The target is the DNA-directed RNA polymerase sigma-70 factor from Planctomycetia.

Target sequence: MATEDQKRIEEFRGYLHALARLQLSARPWLAGKLDSSDLVQKTFVRAYEHCEQYRGGSDAELAGWLRQILNRVLANELRHWGQARRNVGAEQSLEQELDASGYRLDQMLQADQTSVSQRVQRGERAERLAEAIECLPEEQRVVVLARHCRGLGLQEIAEETGRTAASVAGLLRRGLATLREQLGEELS

Starting binder sequence: DDFDDDFDDDFDDDYKDKIEVVRWYRSRGEELERRRENGTLKEDDQPDVEFIEDVKENLDLFQDALNQ

Predicted complex (target, then binder):
Amino acid sequence: MATEDQKRIEEFRGYLHALARLQLSARPWLAGKLDSSDLVQKTFVRAYEHCEQYRGGSDAELAGWLRQILNRVLANELRHWGQARRNVGAEQSLEQELDASGYRLDQMLQADQTSVSQRVQRGERAERLAEAIECLPEEQRVVVLARHCRGLGLQEIAEETGRTAASVAGLLRRGLATLREQLGEELS
Amino acid sequence: DDFDDDFDDDFDDDYKDKIEVVRWYRSRGEELERRRENGTLKEDDQPDVEFIEDVKENLDLFQDALNQ
């Protein structure tokens, strides 16, 4: 039987699923190896095991706590697939990187927060943003996520993608414009 | 200059991207600066604000388009 704490956590499912989708989309070399729904399910299993420890926190604190669990689940999966560097401090560096990208995505997903009663609507909006990004042409999607999830600058993206910095800037402009148009229409 | 095939392939794509970014930078940048000075920036403006800073940090890449 779900407790009241478990029911409250469940209302964040759409938000967590959007985060998981974008974290994986930002790392296209993981395509076909990890599944966002599995990451969310594992996150909830861990959250339910520990939810009594979190009793009494605000929605923002709860969302942050759930995001940290998701990031740890993702870090474990990345280590399984050999994507993390195996050197001194590698585990701390990976969690720090995922925390930073999770924070950037959280800020991007919070574009219109009006009340507590809109947790499910926030999740639905977050899923729509994730879907819109996934529907971008691949070249635009890679650049948008490298900039706004992974925090890379234009030159770093250019080096990583083998493009000129001018091309990266053009792709970013077009991707952001498409997202603005699609999300404005959906928010109406 | 009419038939430099190696030059045309890369130059057209890069220069077109630079021109479009500079055009956007000039028009959108002015609007966002007004919103910042007036205290009317929206949360939805933040990705564009960050992109404006990206262009500023890389002005050398856009110099030939800025001279247009």

All structures and outcomes here are computed predictions, and none has been measured.

Asp44Ile/Glu50Ala ranks far better than the starting design and becomes the parent for further substitutions. In binder helix 3, Asp44 grazes target Ala111 and Arg125, whereas Ile44 lightly touches target Arg180. Ala50 gives up the glutamate's hydrogen bond to target His148, only brushing it and Arg147. These faint contacts do not explain so large a gain.

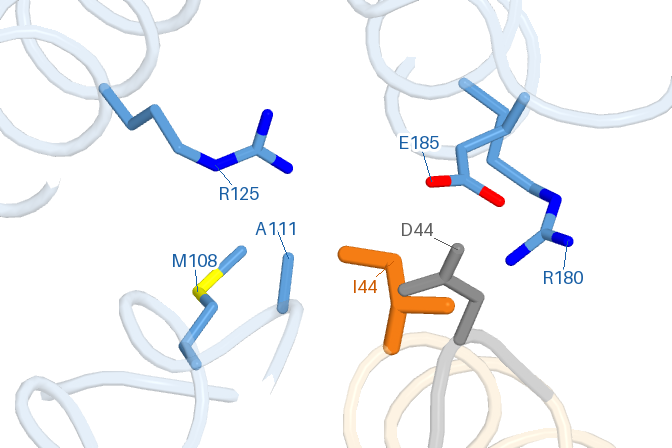
Asp44Ile near target Ala111, Arg125 and Arg180, with the old side chain gray, the new one orange and target residues blue. The close-ups each come from a single predicted structure, whose polar contacts are dashed; the description keeps to bonds found in a majority of the models.

Pro47Leu/Phe51Gln ranks far worse than the parent. Binder Pro47 normally rests on target Leu176, and Phe51 lies against target Ala169, Leu172, Arg173 and Leu176. The candidate has no reliable pose, plausibly because a polar amide covers this largely nonpolar patch poorly, though replacing the proline may also matter.

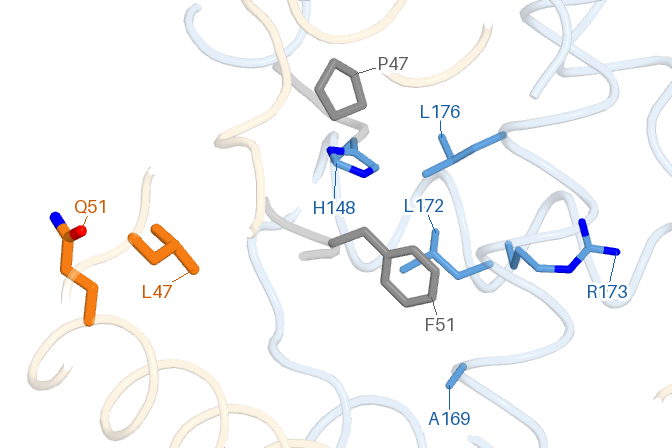
Pro47Leu/Phe51Gln laid onto the parent's pose, with target Ala169, Leu172, Arg173 and Leu176.

With Glu20Asp/Leu61Ala, the design ranks far worse and cannot be placed with confidence. In the parent, Glu20 of helix 2 forms salt bridges with target Arg173 and Arg174, while Leu61 of helix 4 meets target Ala165. Aspartate keeps the charge, but both replacements are shorter and may fall short of their partners.

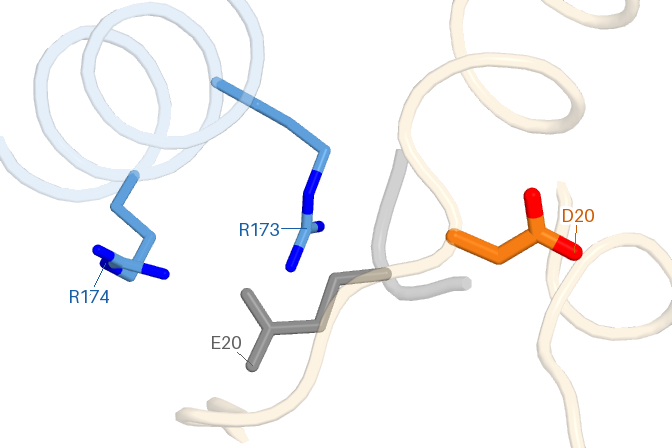
Glu20Asp beside target Arg173 and Arg174.

The candidate Val21Phe/Glu31Arg ranks far worse. Binder Val21, in helix 2, sits against target Ala169 and Arg173, while Glu31 has no lasting target contact. No dependable pose emerges. An aromatic ring may be too bulky for the valine's place, although the charge reversal could contribute.

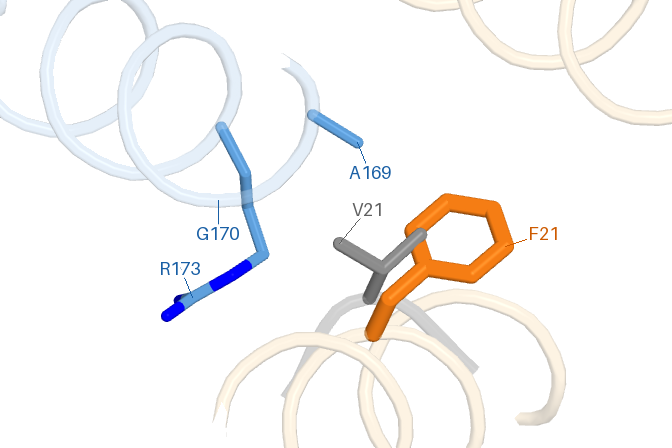
Val21Phe with target Ala169, Gly170 and Arg173.

Asp17Tyr/Arg28Asn also ranks far worse, leaving the binder's position uncertain. The parent's Asp17, in helix 2, lies over target Gly170 and pairs with target Arg174, so tyrosine removes a salt bridge and adds bulk near the target backbone. Any relief from removing binder Arg28, close to the similarly charged target Arg180, apparently fails to compensate.

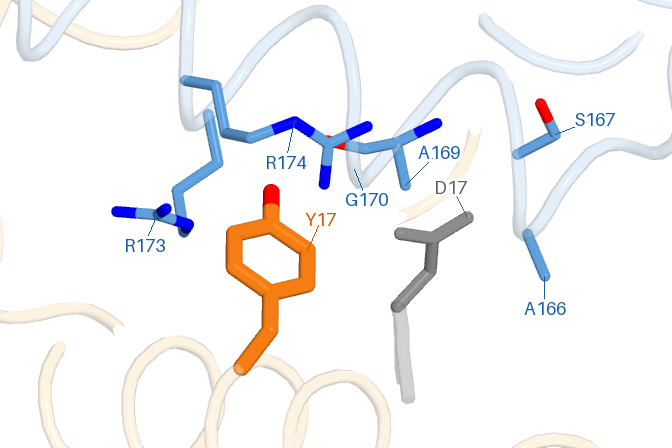
Asp17Tyr overlaid on the parent's pose, near target Gly170 and Arg174.

Glu43Pro/Leu61Glu ranks about the same as the parent, which is retained. In helix 3, proline loses the glutamate's glancing contacts with target Gln107 and Gln110. Binder Glu61 only skims target Gln155 and Ala165, where leucine rested on Ala165, and binder Asp14 slips off target Ala166. These contacts seem to contribute little in this parent.

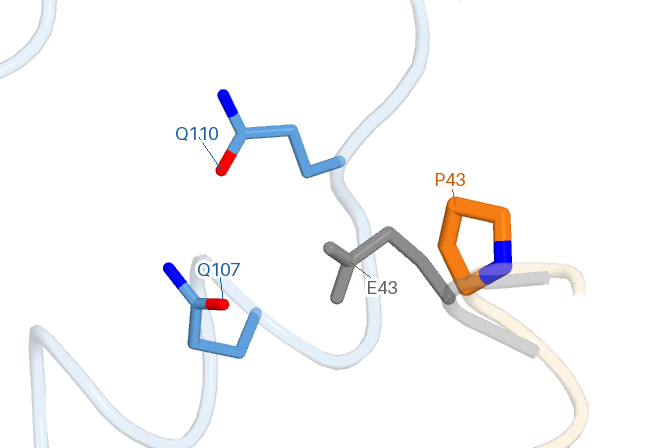
Glu43Pro near target Gln107 and Gln110.

Ile44Gln/Phe51Leu ranks far worse. Glutamine puts a polar group where isoleucine brushed target Arg180, and leucine replaces the ring covering target Ala169, Leu172, Arg173 and Leu176 with something smaller. No trustworthy pose results, and this pair alone cannot show which change is responsible.

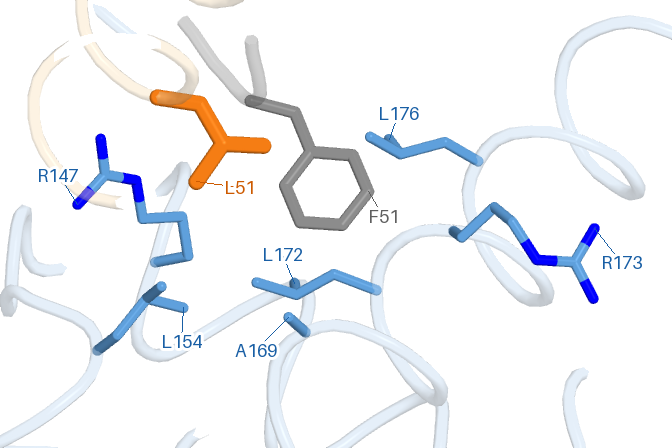
Phe51Leu among target Ala169, Leu172, Arg173 and Leu176.

Carrying Asp14Asn/Glu43Arg, the binder ranks worse. Asn14, in helix 2, preserves the hydrogen bond to target Thr164 but loses touch with Ala166. Arg43 grazes target Gln107 and Gln110 just as glutamate did, and binder Asp17 picks up target Ser167. With contacts so similar, the cost may lie in making the binder less negative against an arginine-rich site.

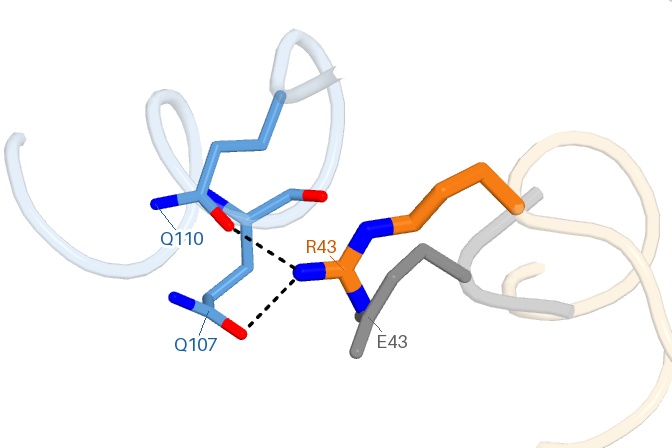
Glu43Arg alongside target Gln107 and Gln110.

Pro47Met/Phe51Leu ranks better and is carried forward. Proline reached only target Leu176, but the long, flexible methionine also reaches Met108 and His148. Leu51 keeps all the phenylalanine's partners. Broader nonpolar coverage may outweigh the packing lost between binder Asp14 and target Ala166, and between binder Leu61 and target Ala165. Leucine's acceptance here casts suspicion on glutamine in the earlier Ile44Gln/Phe51Leu.

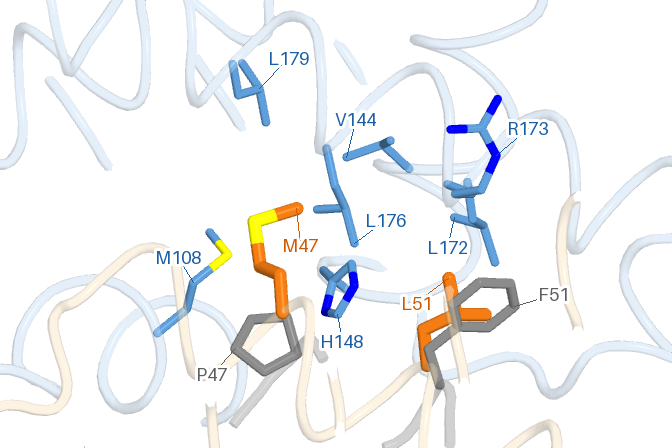
Pro47Met/Phe51Leu with target Met108, His148, Leu172 and Leu176.

Against this new parent, Val21Phe/Glu43Tyr ranks far worse. Phe21 keeps the valine's contact with target Ala169 and adds Arg173. Tyr43 trades a salt bridge with target Arg125 for contact with target Ala111 and Gln113. The lost ion pair may matter, but both candidates with Phe21 fare badly, suggesting that its bulk is unwelcome.

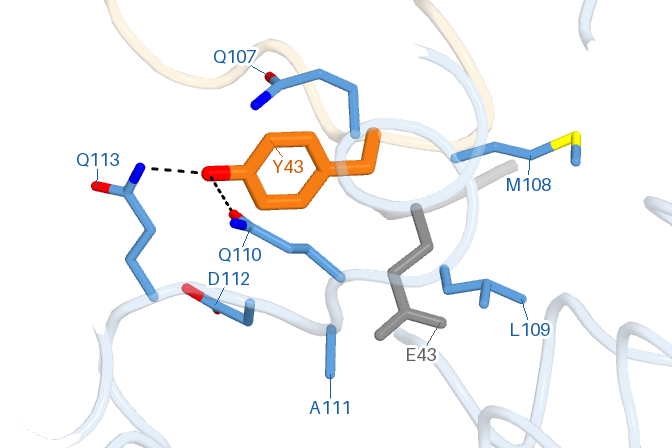
Glu43Tyr beside target Ala111, Asp112 and Gln113.

Ile44Gln/Leu61His ranks far worse. In this parent, Ile44 nestles against target Leu179 and Arg180, but Gln44 lies against target Ala111 instead. His61 loses the leucine's light contacts with target Gln155 and Ala165. Binder Asp45 and Arg35 also leave target Arg180, breaking the aspartate's salt bridge, and binder Met47 leaves target Leu176. This suggests that a nonpolar residue at position 44 helps seat helix 3.

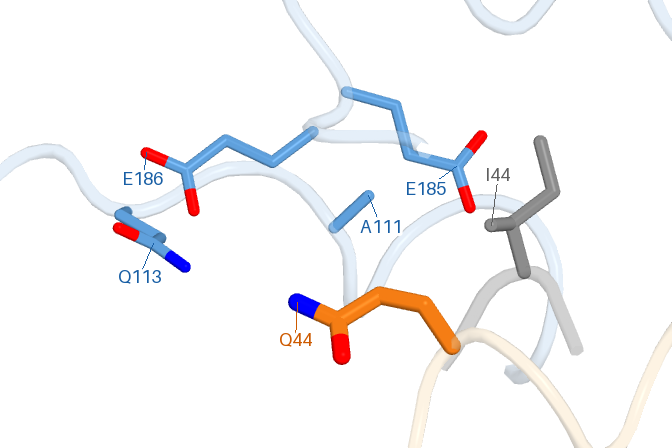
Ile44Gln, with the parent laid onto the candidate's pose, near target Ala111, Gln113, Glu185 and Glu186.

The pair Asp14Lys/Met47Glu ranks far worse and yields no credible pose. Lysine replaces the binder's hydrogen-bond partner for target Thr164, while glutamate puts a charge where methionine lay among target Met108, His148 and Leu176. Burying a carboxylate is generally costly, but either substitution could be at fault.

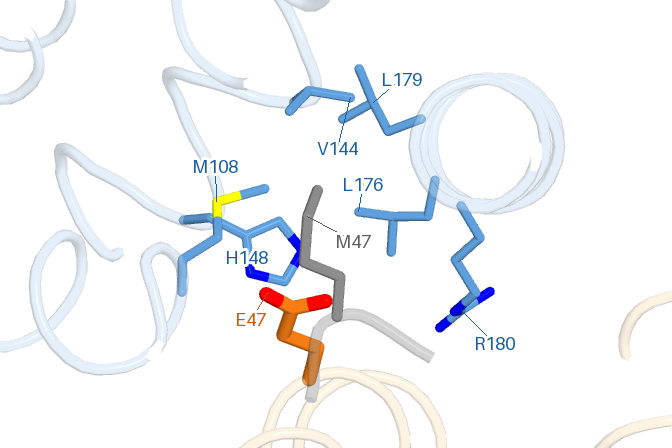
Met47Glu among target Met108, His148 and Leu176.

Asp48Glu/Leu61Val ranks better and becomes the parent. Longer by one methylene, Glu48 in helix 3 keeps the salt bridge to target Arg180 and also leans on Leu176. Val61 settles onto target Ala165 and Ala166, where leucine only grazed Gln155 and Ala165. Elsewhere, binder Asn58 gains a hydrogen bond to target Gln155, and binder Glu43 meets target Leu129, though it nears the negative Asp112. Closer packing at either substituted position could explain the gain.

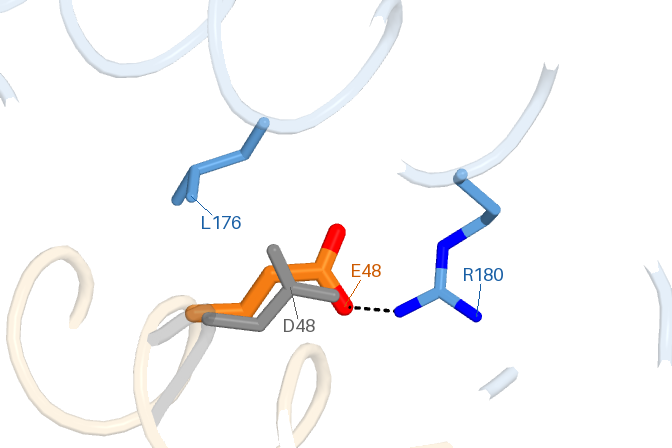
Asp48Glu with target Leu176 and Arg180.

Ile44Val/Glu48Asp ranks worse. Ile44 now spans target Leu179, Arg180 and Leu183, but valine retains only Arg180. Asp48 keeps its salt bridge while losing target Leu176, and binder Glu43 parts from target Leu129. Each side chain is one carbon smaller, so lost reach toward the target's leucines is the likely cost.

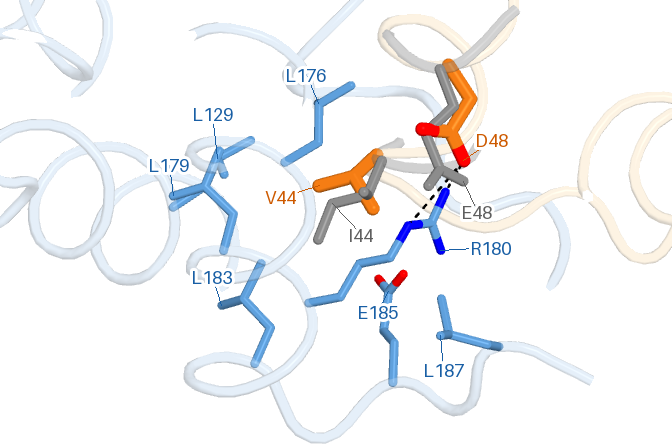
Ile44Val/Glu48Asp near target Leu176, Leu179, Arg180 and Leu183.

Asp17Asn/Glu43Leu ranks about level with the parent and is not kept. Asn17 turns the salt bridge with target Arg174 into a hydrogen bond and touches Ala166 as well as Ser167. Leu43 removes the like charge near target Asp112, keeps Leu129 and adds Met108. Binder Lys42 and Ile44 also reach target Ser188, with a backbone hydrogen bond from Ile44. Gains and losses may cancel.

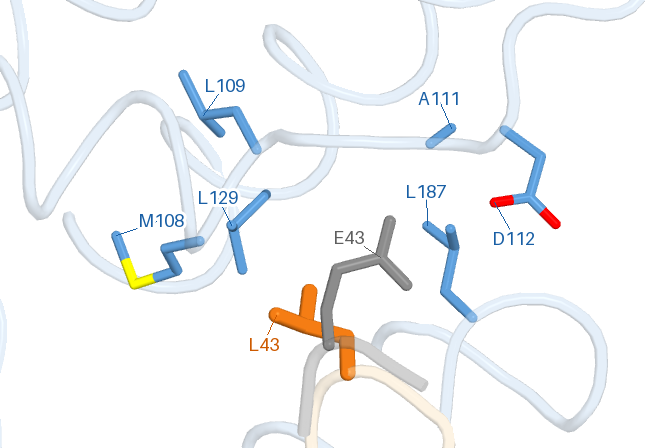
Glu43Leu beside target Met108, Asp112 and Leu129.

With Leu41Val/Leu51Met, the candidate ranks far worse. Binder loop position 41 skims target Ala111 either way, and Met51 adds target Leu176 to the leucine's partners. Farther off, binder Asp17 shifts from target Ser167 to Gly170, and binder Asp54 presses closer to target Arg147. Binder Asn58 loses its hydrogen bond to target Gln155, and binder Phe62 leaves target Ala166. The binder may be seated differently, though these shifts do not clearly explain the size of the drop.

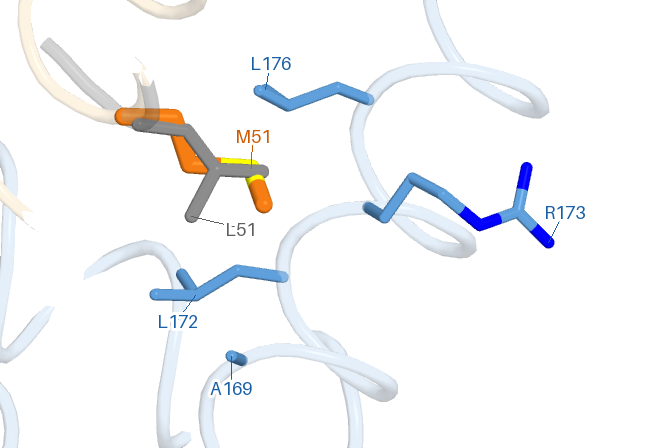
Leu51Met with target Ala169, Leu172, Arg173 and Leu176.

Asp54Phe/Phe62Glu ranks far worse, with no reliable placement on the target. The parent's Asp54, in helix 3, pairs with target Arg147 and touches Leu154, while Phe62, in helix 4, covers target Ala166 and Ala169. Both replacements look mismatched: a ring cannot form the salt bridge, and a carboxylate is poor cover for alanines.

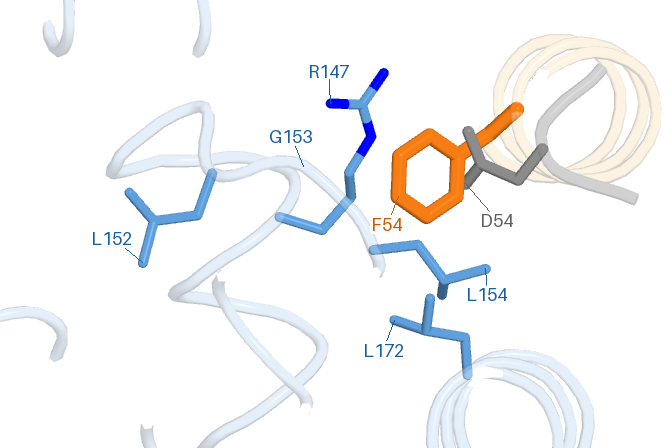
Asp54Phe near target Arg147 and Leu154.

The best design overall is Asp44Ile/Pro47Met/Asp48Glu/Glu50Ala/Phe51Leu/Leu61Val, which ranks far better than the start and has a confidently predicted interface.

Final sequence: DDFDDDFDDDFDDDYKDKIEVVRWYRSRGEELERRRENGTLKEIDQMEVALIEDVKENLDVFQDALNQ

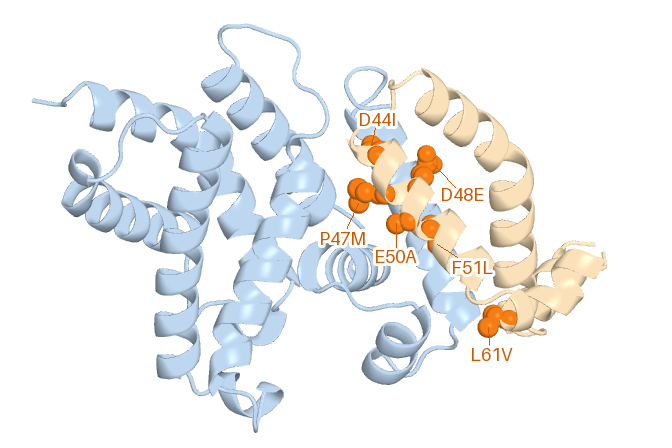
The final complex, with the target pale blue, the binder pale orange and side chains that differ from the start as orange spheres.

The predictions favor a binder that lays nonpolar side chains along the target helix from Ala165 to Leu183. Binder Ile44 covers target Leu179 and Leu183, Met47 reaches target Met108, His148 and Leu176, and leucine or phenylalanine at position 51 covers target Ala169 and Leu172. Binder Val21, Val61 and Phe62 meet the target's alanines, although position 61 also tolerates glutamate in one candidate. Around this strip, the favored design sets acids against target arginines: Asp17 with Arg174, Glu20 with Arg173 and Arg174, Asp45 and Glu48 with Arg180, and Asp54 with Arg147. Binder Asp14 and Asn58 add hydrogen bonds to target Thr164 and Gln155.

Because the substitutions come in pairs, individual preferences remain inferences. The predictions argue against polar side chains at binder positions 44, 47, 51 and 62, aromatic bulk at 17, 21 and 54, shortening at 20, 44 and 48, and losing the acid at 14. They also caution that nonpolar character alone is not enough, since candidates with Phe21 or Met51 can pick up contacts and still rank far worse.